The starting design is a 122-residue nanobody that sits against a VOC family protein from Algiphilus, making most of its contacts through the CDR3 loop. None of these binders has been made or assayed, so structures and outcomes alike are predictions.

Target sequence: MSGIGIDGVRQIAVTVSDLDRAVHFYADVLGMDLRFRNEKLAFFDCGTTRLLLALKGQDDADGIVLYFEVADIFTAVDTLRDSGIAIEKEPACLARMAGRAMWVSFFRDSEGALAALIAEHADDGGTDAPDAA

Starting nanobody: QVQLQESGGGLVQAGGSLRLSCAASGRTDSIDDMGWFRQAPGKEREFVAAVNWSSGTTYNADSVKGRFTISRDNAKNTVSLQMNSLKPEDTAVYYCAALKIISKYNFYPFYWGQGTQVTVSS

Modelled complex:
């Protein structure tokens, strides 16, 4: 049995019911560095991990979602699938910047919680990056 | 992908004014915020101001509050930054930025322009 080569947690996404209250807690009580906010989201740097606070709305995501970084998302997804894990969302390219493409995929862990893989791949020269809505 | 084109940088005397502009093109349909960051030599890139595309709500860093005004033109996919009462410490490369919301993945990448130099002489 082999793992999928997780290099770390790239992002932690936390759904919150009151963004001002949550920003106060993380920025002022915990002393974390607020890098940007608007009316619906805030993110902080936590070492190399991004903490994203997202105001609860019509989005389906609840609670906390971990985004695990892997080197090759396609190999990682194949490994998960071979282990019997249902892939909830197949790898999709979400962004292309400076010759690099960011890919994300979703699966459910042993407890039914949503989790994600994220990878940065060399841009393969696609005509349009998928800007998934 | 989104492409951002800045204009309006230059040299200005302290106390003066300058107006930056940024036009977005390409896949602009999911831009949530557009705005400006800046980077002075030897420092980290820092937030300056942003406007929410749909609501028009603006956000300013404390260091520029009351001096800088961001505005948008949704028909032209542009944002402008009016910079008044400029100080030497405002000297920096100013980068246009767009934040896209890819909400079904909770992933919010920033897209960056190439930057435009603003120099404030004393």

In CDR3, I102, Y105 and F107 gather around target L94. Nearby, binder D33, F47, L99 and F110 surround target F36. Backbone hydrogen bonds tie binder Y105 and N106 to target Y67 and Q11, respectively. Each step modifies the best design so far, called the parent.

What happens with K100R and F107M, both in CDR3? Predicted affinity increases, and both are kept. Arginine preserves lysine's salt bridge to target D131. The flexible methionine meets target V104 and F106, whereas phenylalanine met L94, M102 and I118. Binder F110 also gains a backbone hydrogen bond with target L94. Either substitution could be responsible.

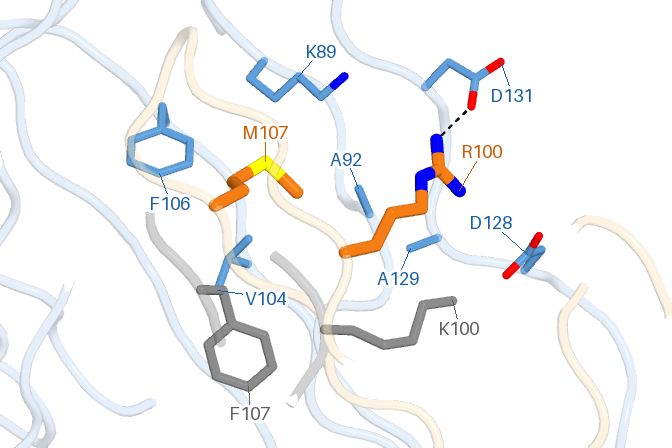
F107M and K100R, with old side chains gray, new ones orange, and target residues including V104, F106 and D131 blue. In every panel, a dashed line is a polar contact in that particular model; only those that persist from model to model count as bonds in the text.

How does Y111A, at the end of CDR3, fare? Predicted affinity decreases sharply, and the parent stays. The tyrosine only grazes target A129, yet the variant cannot be placed reliably on the target. Contacts do not explain this; perhaps a large side chain here supports the loop's shape.

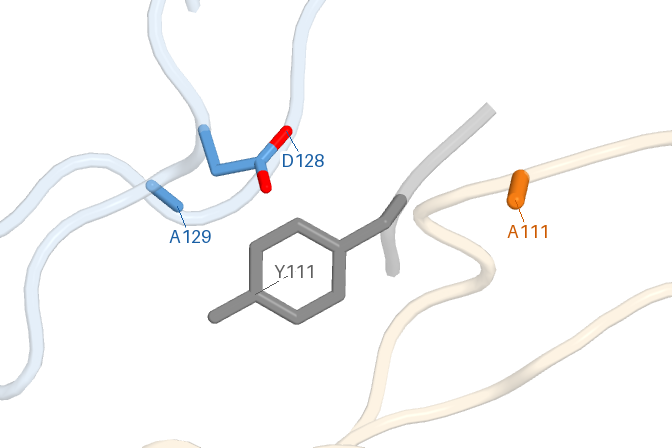
Y111A beside target D128 and A129.

What if Y111A comes with a second CDR3 substitution, N106Y? The pair greatly underperforms the parent in silico. Asparagine lay against target A54, but the variant has no dependable binding mode. Since Y111A alone is so damaging, this step says little about N106Y.

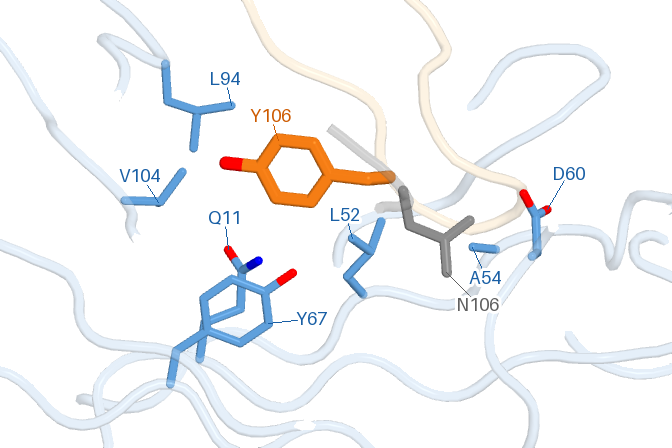
N106Y overlaid on the parent's pose, near target Q11, L52 and A54.

What do L99I and P109F do in CDR3? Together they increase predicted affinity and give a new parent. Isoleucine keeps leucine's contact with target F36. Proline touched target L94, and phenylalanine additionally reaches C93 and A129. The ring plausibly buries more surface, though its contribution is not isolated.

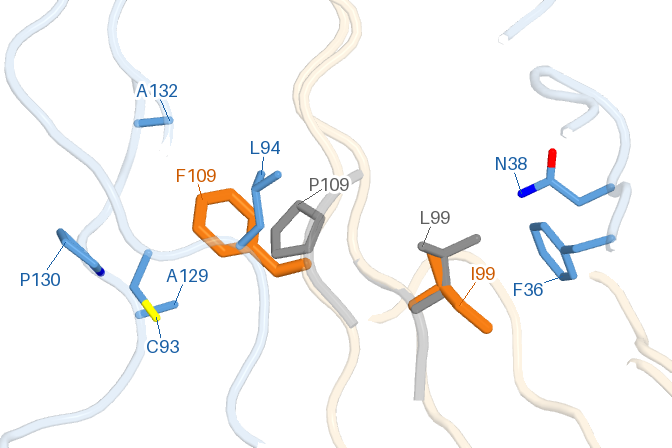
P109F and L99I with target F36, C93, L94 and A129.

How does CDR3 respond to Y108P? The variant outperforms its parent in silico and replaces it. Tyrosine contacted target L41, F43 and L94; with the binder repositioned, proline nestles against F43, R50 and L52. Binder R100 gains a hydrogen bond to the backbone of target L94. Proline's compact ring may hold the loop in a shape that suits these target strands.

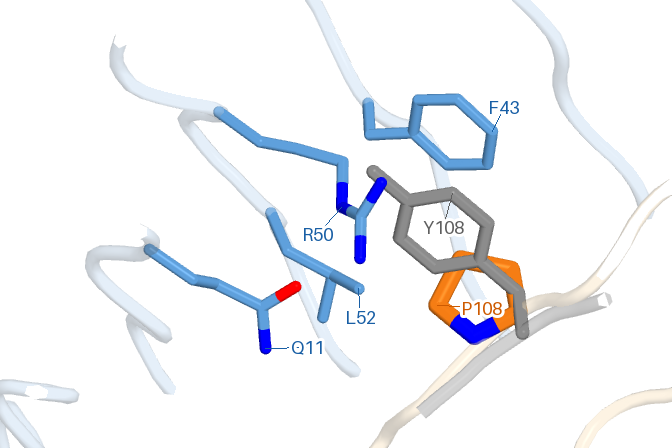
Y108P near target F43, R50 and L52, with the old binder overlaid on the new pose.

What about R100P with K104Y, in the same loop? Predicted affinity decreases, so neither is kept. The binder moves, and proline cannot supply arginine's hydrogen bond to target L94. Tyrosine removes a positive charge near target K89 but makes only glancing contact there. Binder I101 and I102 also lose hydrophobic contacts, and these losses may outweigh any relief from repulsion.

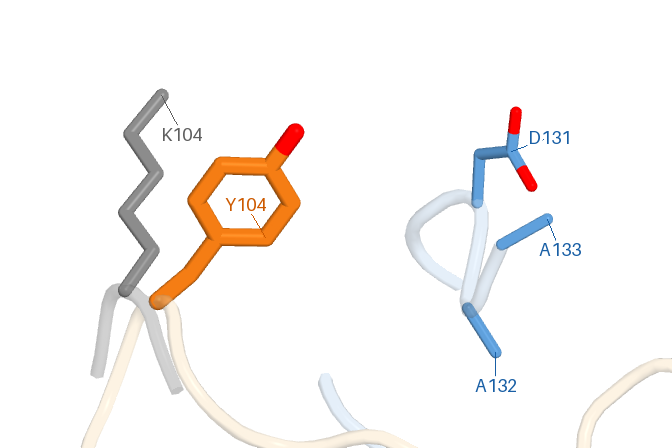
K104Y with target D131, A132 and A133.

Where does Y105R, in the middle of CDR3, lead? It brings a large decrease in predicted affinity and is dropped. Tyrosine hydrogen-bonds to target K89 and fits among K89, L94, V104 and F106. In a shifted pose, arginine makes backbone-mediated hydrogen bonds with target Q11, A61 and Y67 but loses that packing. Polar contacts appear to be poor compensation for leaving this largely hydrophobic site.

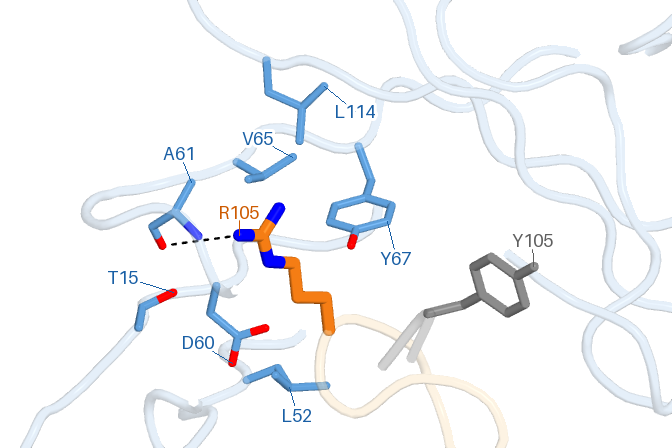
Y105R near target A61 and Y67, with the old binder superimposed on the new pose.

What follows from D33Y in CDR1 and S55K in CDR2? The design underperforms badly in silico, with no trustworthy pose. In the parent, D33 touches target F36 and hydrogen-bonds to N38, despite the like charge of target E39 nearby, while binder S55 just brushes E39. A bulky ring may disrupt the fit at N38, but the lysine could also be at fault.

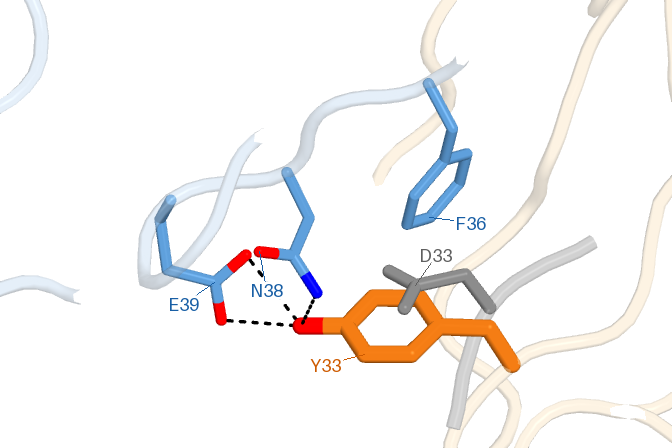
D33Y beside target F36, N38 and E39.

How do R27N in CDR1 and N106V in CDR3 compare with the parent? They underperform it in silico and are set aside. Neither residue at binder position 27 makes a lasting contact. N106 had a backbone hydrogen bond to target Q11 and touched L52, whereas valine meets L94 as the binder shifts. Valine's branching next to the backbone may disfavor the earlier loop geometry.

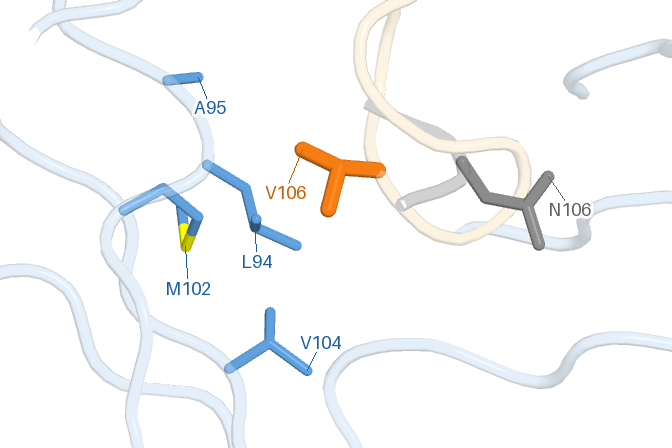
N106V near target L94 and V104, with the old binder placed on the new pose.

What comes of N52S in CDR2 with R100I in CDR3? Predicted affinity is essentially unchanged, and the parent stands. Serine still touches target E39 but loses asparagine's hydrogen bond. Isoleucine gives up the bond to target L94 and merely skims A129. In the altered pose, new contacts, including a hydrogen bond from binder T57 to target E39, may offset these losses.

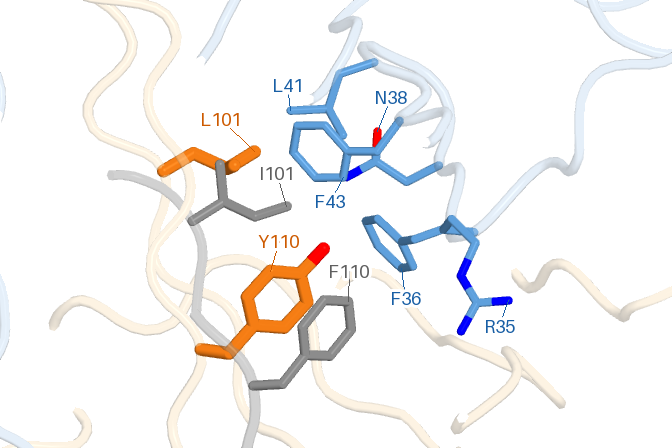
R100I near target A129, with the old binder aligned to the new pose.

What is the effect of Y105F, which removes a hydroxyl from CDR3? Predicted affinity decreases steeply, so tyrosine stays. Phenylalanine retains the backbone bond to target Y67 and the contact with F106, but loses the hydrogen bond to K89 and the packing against K89, L94 and V104. This suggests that the hydroxyl helps seat the whole ring.

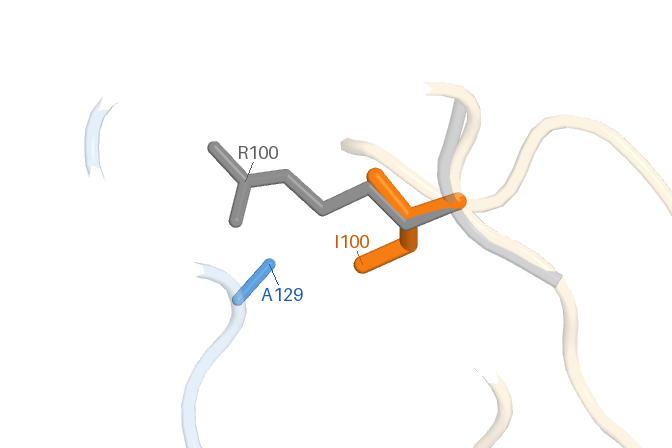

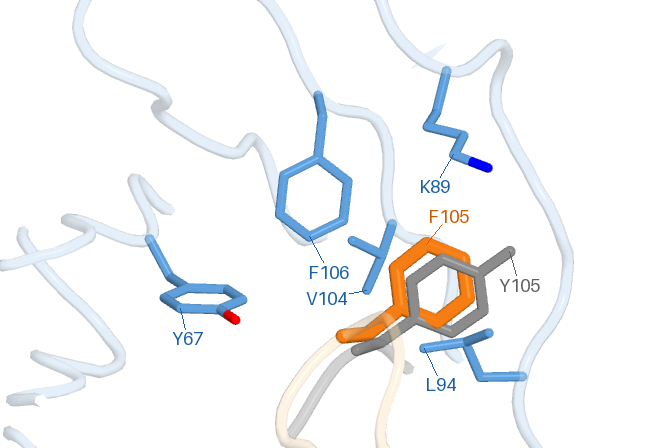

Y105F among target Y67, K89, L94, V104 and F106.

And N106L on its own in CDR3? Predicted affinity increases, making this the parent. Unlike valine, leucine preserves the backbone hydrogen bond to target Q11, while its side-chain contact moves from L52 to A54. Leucine branches at the same carbon as asparagine, so it may add nonpolar surface without distorting the loop.

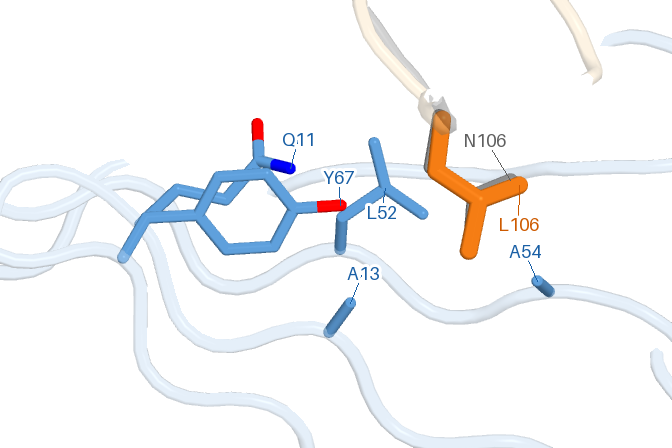
N106L with target Q11, L52 and A54.

What does I99E do at the base of CDR3? It underperforms by a wide margin in silico and is discarded. Isoleucine rests against target F36, whereas the glutamate variant finds no convincing placement. The likely cost is burying a negative charge against a hydrophobic ring.

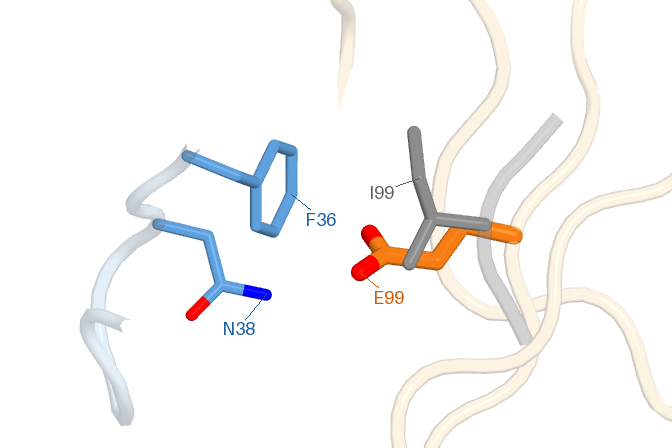
I99E beside target F36 and N38.

How do two charge changes in CDR3, K104D and Y111R, play out? They outperform the parent in silico and are both kept. Aspartate retains lysine's backbone hydrogen bond to target K89, and its negative charge may better suit that neighbor. Arginine trades tyrosine's contact with target M97 for a light touch on R96. The contacts alone do not explain the gain or show which substitution provides it.

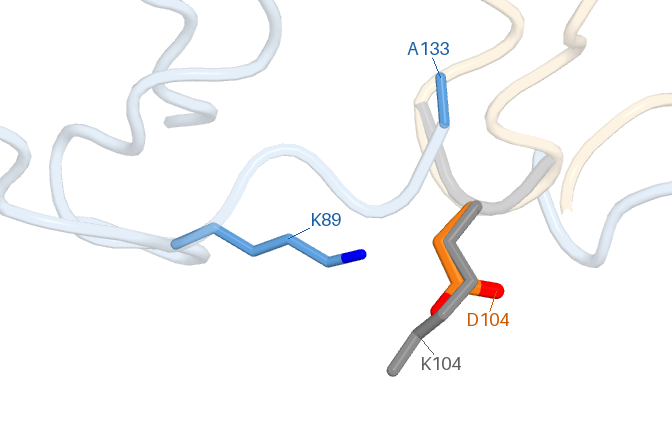
K104D with target K89 and A133.

This design is the best overall, with far higher predicted affinity than the start and a confidently modelled interface. It carries L99I, K100R, K104D, N106L, F107M, Y108P, P109F and Y111R.

Final nanobody: QVQLQESGGGLVQAGGSLRLSCAASGRTDSIDDMGWFRQAPGKEREFVAAVNWSSGTTYNADSVKGRFTISRDNAKNTVSLQMNSLKPEDTAVYYCAAIRIISDYLMPFFRWGQGTQVTVSS

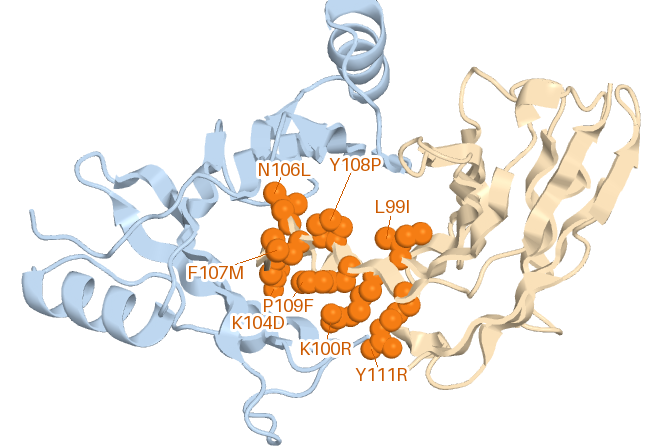
The final complex, with the target pale blue, the binder pale orange and the substituted side chains as orange spheres.

The predictions favor a binder that covers two hydrophobic areas of this target. Around target F36 and F43, they favor nonpolar side chains at binder F47, I99 and F110, with a compact proline at 108. Around target L94, they favor binder I102, M107, F109 and especially Y105, hydroxyl included. Leucine suits binder position 106, keeping the backbone bond to target Q11. At the polar margins, the favored design pairs binder D33 with target N38, binder D104 with target K89, and the more replaceable binder R100 with target D131.

The substitutions most clearly to avoid are glutamate at 99, arginine or phenylalanine at 105, and alanine at 111. The pairs D33Y with S55K, I101L with F110Y, R100P with K104Y, and R27N with N106V also lower predicted affinity, though the blame within each is unresolved.